A phenylalanine followed by two arginines marks one loop of the target, a glycerophosphoryl diester phosphodiesterase from Bacillaceae, putting an aromatic ring right beside a patch of positive charge. The binder is a 67-residue minibinder with two helices joined by a loop. Every structure and outcome here is computed, so however believable an effect looks, nobody has measured it.

Target: MDIIGHRGFKRLYPENTMVGFKAASAFSIDGIECDVHWTKDEVPVIIHDAELERTTNGRGRVADHTWEELQLLDAGSYFDKKFKGEKIPSLRELAQWLQENNLTLHLELKEQLHTDNSNFVLSCISLLREHSLIRRTIISTFYHSYIREIKRQEPLLQTALLTKTPFRRGKKYANKVAADGIHIRHGVQASMYYGPWRRQGLTVRAYNVKRKQDYLRCLRAGVSGIITDDPEQMAELKFDRFVNS

Starting binder: MKTFDEIVDDVEEILLELEPVVEQYADNRHIRRNGRGHLTDDEMRRLNARFDAIMARLRIPLLELMA

Co-folded model of the target and the binder:
């Protein structure tokens, strides 16, 4: 079962920063997950919110700033002052760093209301192609109509539909939107669907996996991967089970 | 002809697509109260168009249930 660092190592590091991604990579993990938005000047950047205030010293919308303007911001001090000077990464910077390891990239595409999302998708895919990351990337989104456009532009990309709520027609709906898998918020009720979805041929990954009991439930259900704020804890759980099996 | 279960599943799938759009309306309302940036008129038109398209798709299975 893959271990994927949510926004890097969100429990102990500022989310969606290079320091957090590097810290997560120091453990025996399989991938990192991050969020991407488009700047005013059409640069893909790694940040969760459409606005700057929660995770930076900046103000306003990502879509209203150029890449150069965003480079002046501090994306670390909000978490702890020892991270002062951490920056909002570009997707290009992240892609360059991914050349130094074998990690899988889980890229969540956010909706870009200021532009045609077809161009946003193309910008992200072009960077992935340039860095030979197409076969190492899973693209996920809550905007399921984007998935068909992603597959149209790059048929080799793996895709996942994101949802908070489980649903019965996993494969039928996944085929309708051209998704290869489902990324679902973990919970006891949601976990009842993991087996059925897998038997239909879907790749299932769970996010919001926080406790040992959640890890074990996902593992028993045959979940392909977990997305966790604490990749250190989950890597230790995986190692302990491997050593003791 | 669609069965009742097929109609319910169609509604469920459409509601999965609606959730992130509703969250964007809620986020924009919250942002305006906190004095942060907000959606432009063009962005609001795009969000409204997406909402209307999803709601139009929902109308068909609801009419089938009411028939």

Changes are always in the binder, and the residues they touch are the target's unless I say otherwise. Each mutant is compared with the parent, the best design so far.

We begin with E23→D and R46→E. E23, on helix 1, forms a salt bridge with K164, while R46, on helix 2, grazes L113, H114 and T115. The thing to know about this pair is that it leaves the predicted interaction about the same, so neither is kept. D23 holds the bridge and E46 packs on L113, though the binder's Q24 loses its hydrogen bond to E111. Position 46 apparently tolerates either charge.

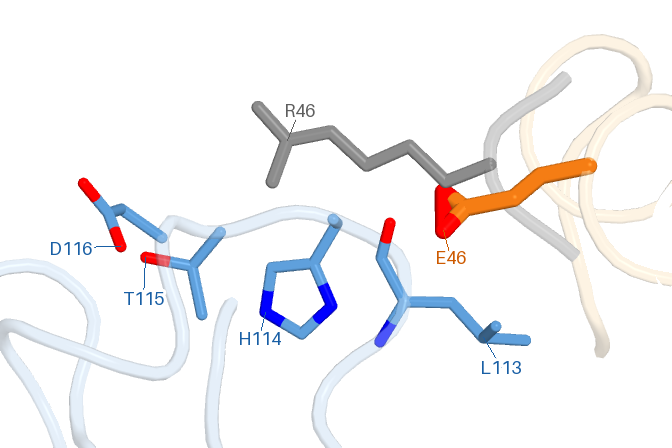
R46→E beside the target's L113, H114 and T115, with the old side chain gray, the new one orange and target residues blue. In every panel, a dashed line is a polar contact in that particular model; some don't hold up in repeat predictions, and the text doesn't count them.

G37→R and H38→Y alter two loop residues that only brush R61. This mutant should bind about as avidly as the parent, which stays. R37 finds no steady partner, whereas Y38 packs on A50, E51 and R61 and makes a backbone hydrogen bond to R61. The binder's R36 also gains a bridge to E53. Why all this buys nothing is unclear.

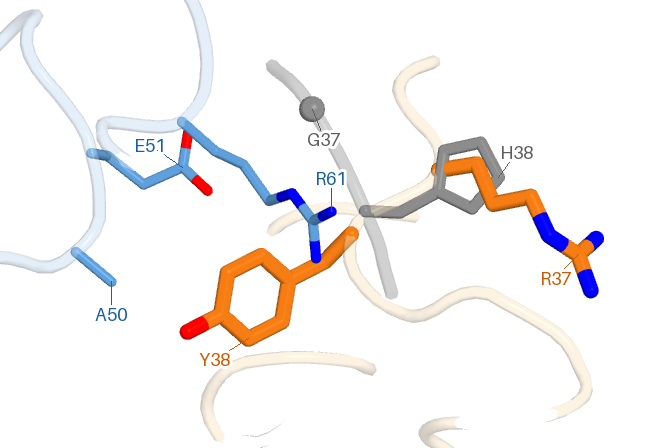
H38→Y and G37→R with the target's A50, E51 and R61.

L16→F and E43→W involve both helices. L16 lies against F167 and Y173, and E43 bridges to R61 while packing on L113 and H114. Together they are predicted to make a poorer binder, and we drop them. The mutant cannot be placed reliably on the target. Crowding by the rings or loss of the bridge could be responsible.

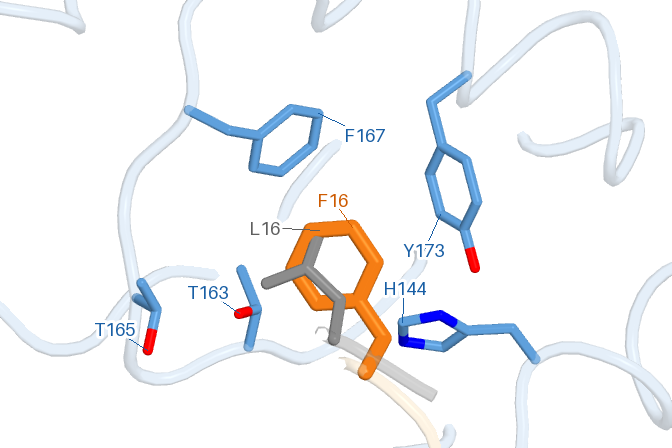
L16→F among the target's T165, F167 and Y173.

Next, L16→F is paired with R36→H, replacing a loop arginine that rests on E53. The modelled interaction weakens, and the parent stands. Again no dependable pose emerges. Suspicion falls on the shared phenylalanine, perhaps too bulky between the target's rings, but it has not been tested alone.

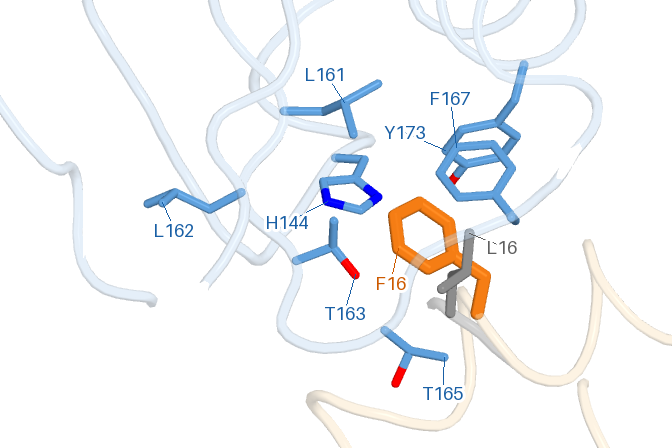
L16→F with the target's H144, T163, F167 and Y173.

D5→L and E23→V remove two acids from helix 1, one skimming R168 and the other bridging K164. Binding should be much like the parent's, and both are set aside. L5 packs on R168, V23 hardly reaches K164, and the binder's R50 picks up Y143. Either the K164 bridge is worth little or the new packing offsets it.

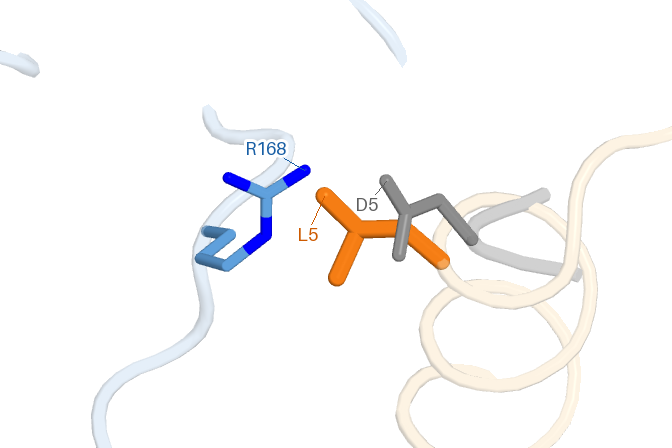
D5→L next to the target's R168.

D5→N and D9→N turn acids into amides. D5 is marginal at R168, but D9 bridges both R168 and R169. The binder is predicted to be essentially unchanged, so we keep the parent. N5 has no stable contact, N9 only packs on R169, and the binder's L16 gains T165. These bridges seem dispensable, perhaps because water competes for them.

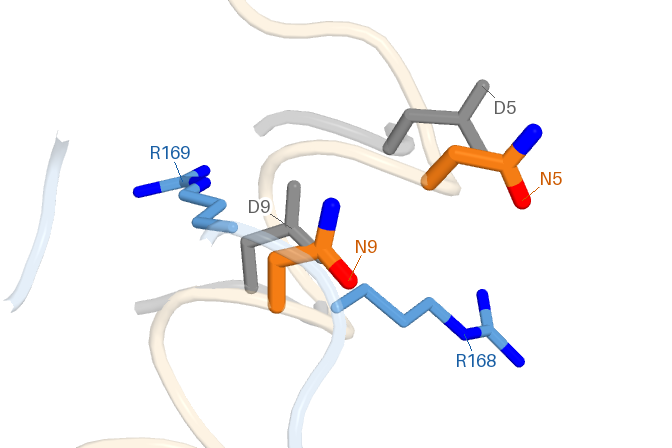
D9→N and D5→N facing the target's R168 and R169.

E13→Q and I31→P both fall in helix 1, where E13 packs on Y173 and bridges K176, and I31 leans on E51. The pair weakens the computed interaction and is discarded. No trustworthy pose remains. Proline may disturb the helix, though the lost charge could matter too.

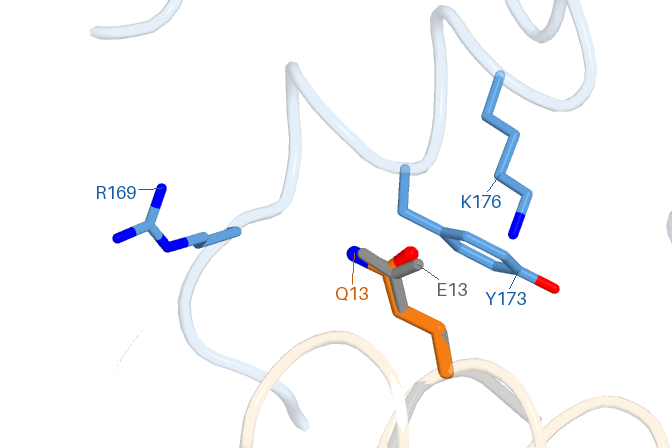
E13→Q near the target's R169, Y173 and K176.

L16→Y and E43→D revisit the leucine against F167 and Y173 and the glutamate at R61. This mutant should bind less avidly than the parent, and it goes no further. Its placement is uncertain. Tyrosine may fit badly, or aspartate may be too short to reach R61.

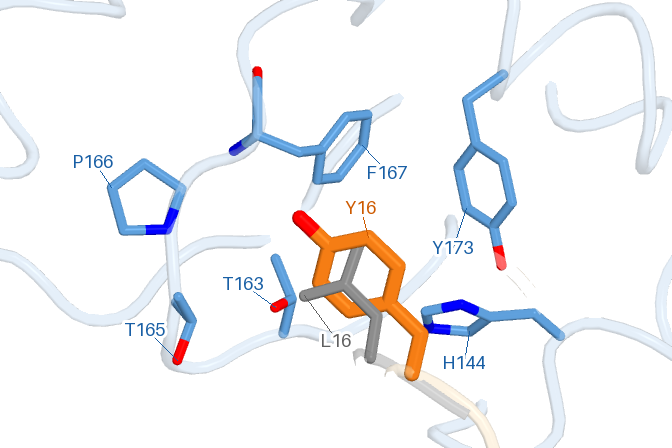
L16→Y among the target's T165, F167 and Y173.

D5→S and I31→R replace the aspartate that grazes R168 and the isoleucine on E51. The prediction is a better binder, and it becomes the parent. S5 hydrogen-bonds to R168, and R31 adds a salt bridge to E51 while still packing on it. An arginine plausibly suits that acid better than a hydrocarbon does, although either change could carry the gain.

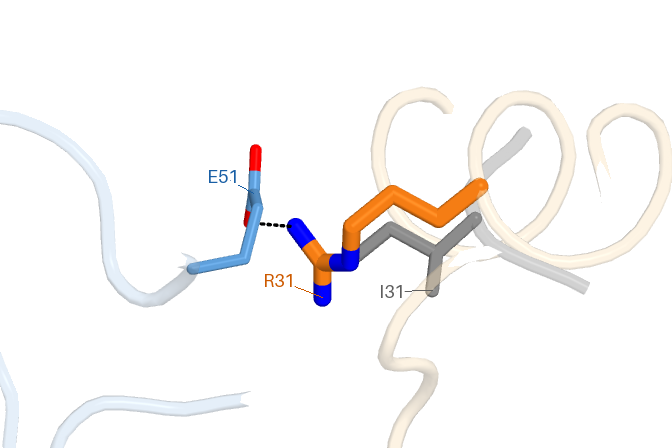
I31→R against the target's E51.

Now come E13→W and P20→I. In this parent E13 packs on R169 and Y173 and bridges R169 and K176, while P20 sits on F142 and Y143. The predicted interaction weakens, so neither stays. W13 lies along K172, Y173 and K176, and I20 keeps proline's partners. The binder's E6 and D10 lose their links to R169 as well, though S5 gains one. My guess is that the tryptophan's packing cannot repay the lost charge pairs.

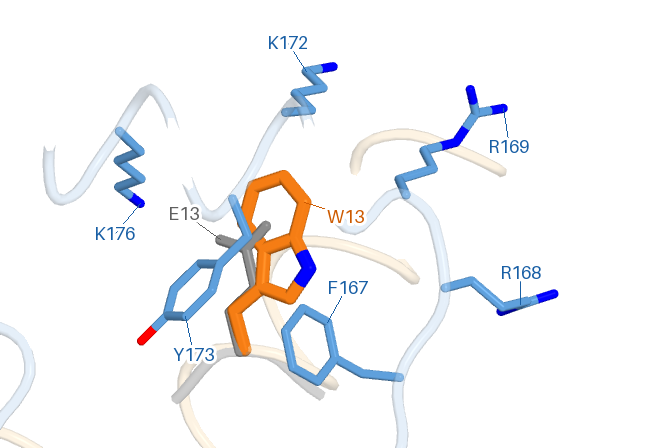
E13→W with the target's R169, K172, Y173 and K176.

E12→Q and R46→K are conservative swaps. E12 packs on F167 and hydrogen-bonds to the R168 backbone, while R46 now packs on L113 and bonds to its backbone. The mutant should bind more avidly than the parent, and takes its place. Both keep their packing, but Q12 bonds to the backbone of P166 and K46 to that of T115. Unlike a charged glutamate, glutamine can donate to a carbonyl, which may help. Still, the binder's E6 and D9 lose links to R169, and E13 its K176 bridge, so the contacts explain the gain only partly.

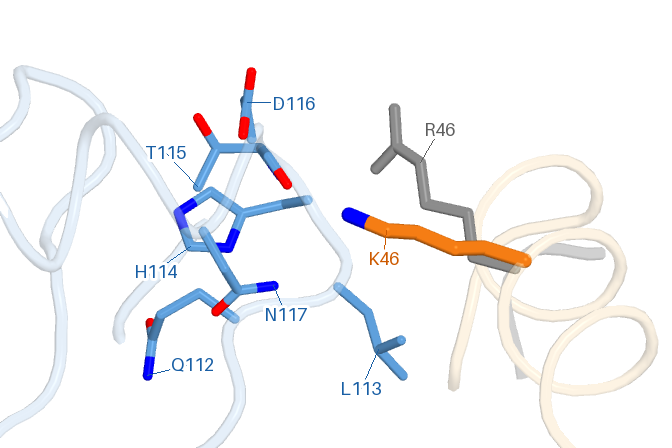
R46→K beside the target's L113, H114 and T115.

L16→E, E19→Q and E43→M arrive together. L16 touches T165, F167 and Y173, E19 skims K164 and T165, and E43 holds R61, L113 and H114. They are predicted to leave a far poorer binder, and all are dropped. There is no credible pose to inspect. Putting a charge against aromatic rings while giving up the R61 bridge could well be doubly costly.

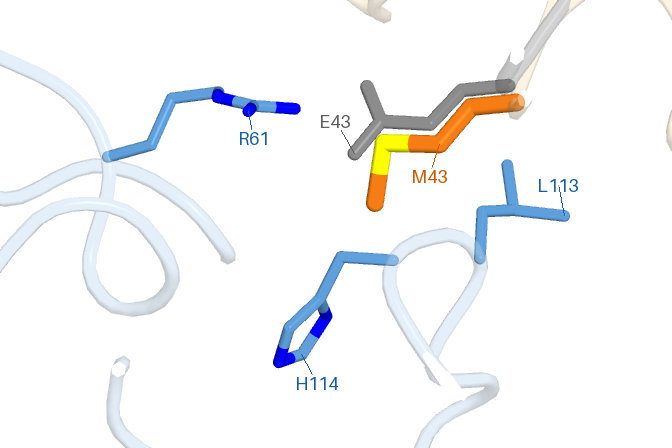
E43→M laid onto the parent's pose, with the target's R61, L113 and H114.

Then we have E19→S, R50→M and L63→K. E19 is marginal at K164 and T165, and L63 has no steady partner. R50, on helix 2, packs on E111 and Y143, bridges E111 and hydrogen-bonds to Y146. The trio strengthens the modelled interaction and is carried forward. S19 and K63 make no lasting contact, and M50 keeps only the packing. The binder's D9 regains R169, while L16 loses Y173. Methionine may be cheaper to bury than arginine, but nothing isolates it.

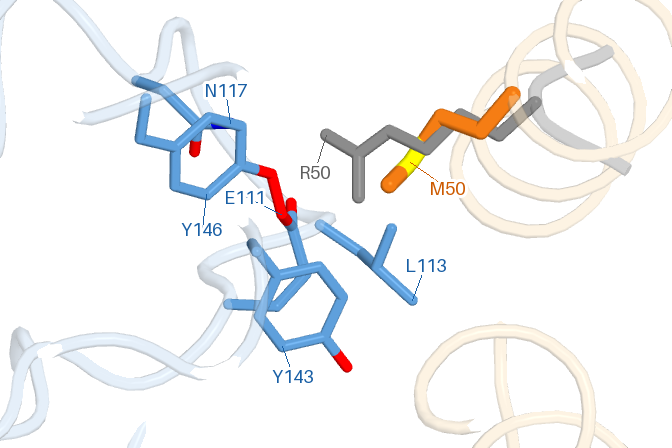
R50→M near the target's E111, Y143 and Y146.

R36→Q and G37→A return to the loop, where R36 bridges E53 but sits close to the like charge of R59, and G37 brushes R61. The mutant should bind about as well as the parent, which we retain. Q36 lets go of the target, and A37 packs on G60 and R61. Losing an attraction and a repulsion together may roughly cancel.

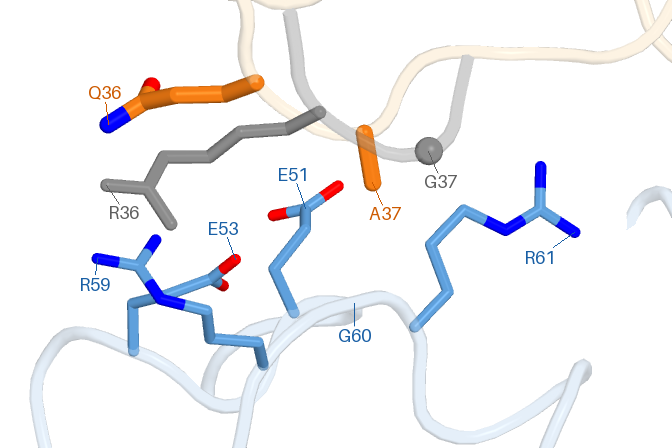
G37→A and R36→Q with the target's E53, R59, G60 and R61.

E23→D and E43→K alter the acids paired with K164 and R61, respectively. The result is predicted to be a far poorer binder, and the parent stays. D23 keeps its bridge, but K43 retains only L113, and the binder's D9 loses R169. Since D23 was tolerated earlier, the likely cause is a lysine facing R61 where an acid used to pair with it.

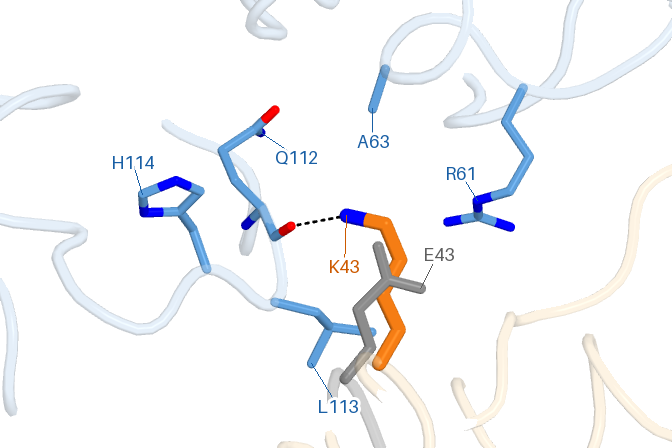
E43→K beside the target's R61, L113 and H114.

D27→R and G37→A replace a helix 1 aspartate with no steady contact and the glycine that grazes R61. The computed interaction strengthens, giving us a new parent. R27 bridges both D49 and E51, and A37 packs on R61. A37 brought no gain alongside Q36, so I suspect the arginine, which offers a positive charge to an acidic patch.

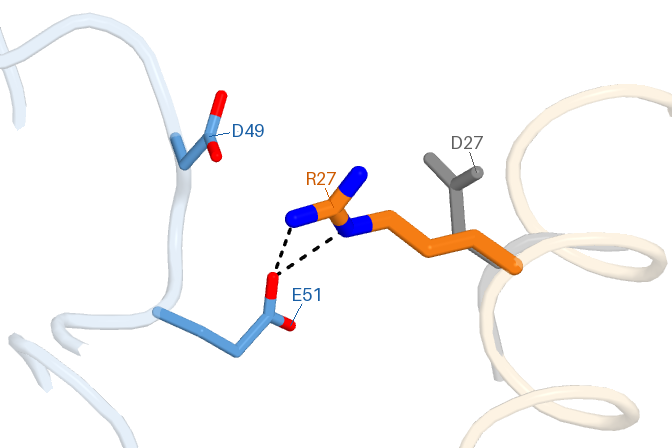
D27→R with the target's D49 and E51.

E23→D and Y25→Q change K164's partner and a helix 1 tyrosine with no regular contact. This mutant should bind much as the parent does, and is not adopted. D23 keeps the bridge and Q25 stays unengaged. The binder's A37 shifts from R61 to G60, and K46 loses links to E111 and Q112, apparently at little cost.

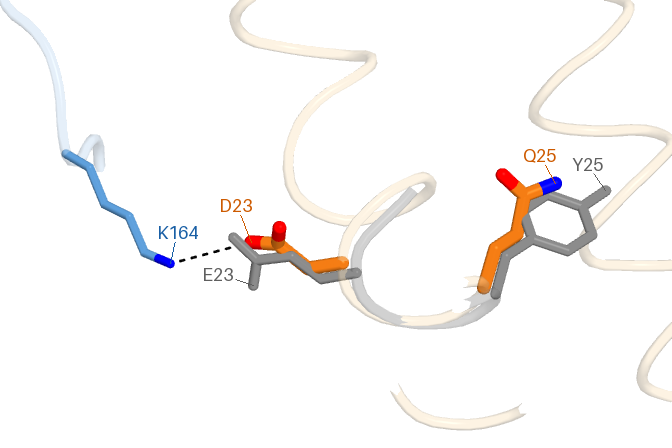
E23→D and Y25→Q, with the target's K164.

The best design overall carries D5→S, E12→Q, E19→S, D27→R, I31→R, G37→A, R46→K, R50→M and L63→K. It is predicted to bind far better than the starting design, with a confidently modelled interface.

Final binder: MKTFSEIVDDVQEILLELSPVVEQYARNRHRRRNGRAHLTDDEMRKLNAMFDAIMARLRIPLKELMA

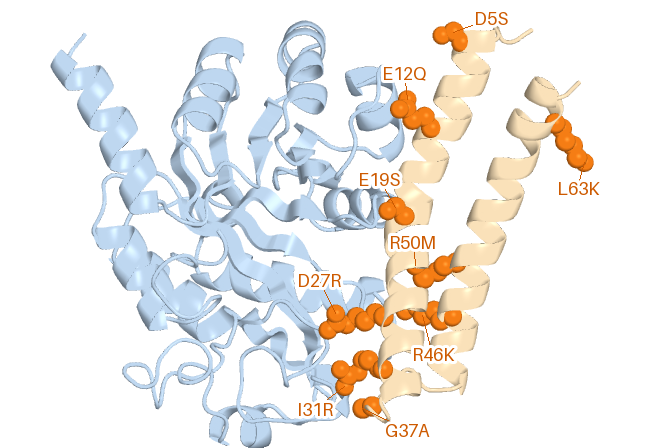
The final complex, with the target pale blue, the binder pale orange and side chains that differ from the start as orange spheres.

For this target, the predictions favor a leucine at binder position 16 against F167 and a glutamate at 43, paired with R61 and resting on L113 and H114. Every mutant altering either fares worse, though always with other changes present. They also favor arginines at 27 and 31 for the acidic patch of D49, E51 and E53, and keeping E13 by R169 and Y173. P20 and M50 supply nonpolar packing around Y143, while S5, Q12 and K46 offer hydrogen bonds to the target's loops. Positions 9, 23 and 36 to 38 look forgiving. What the predictions argue against is a ring or a charge at 16, proline at 31, tryptophan at 13 and, especially, a positive charge at 43.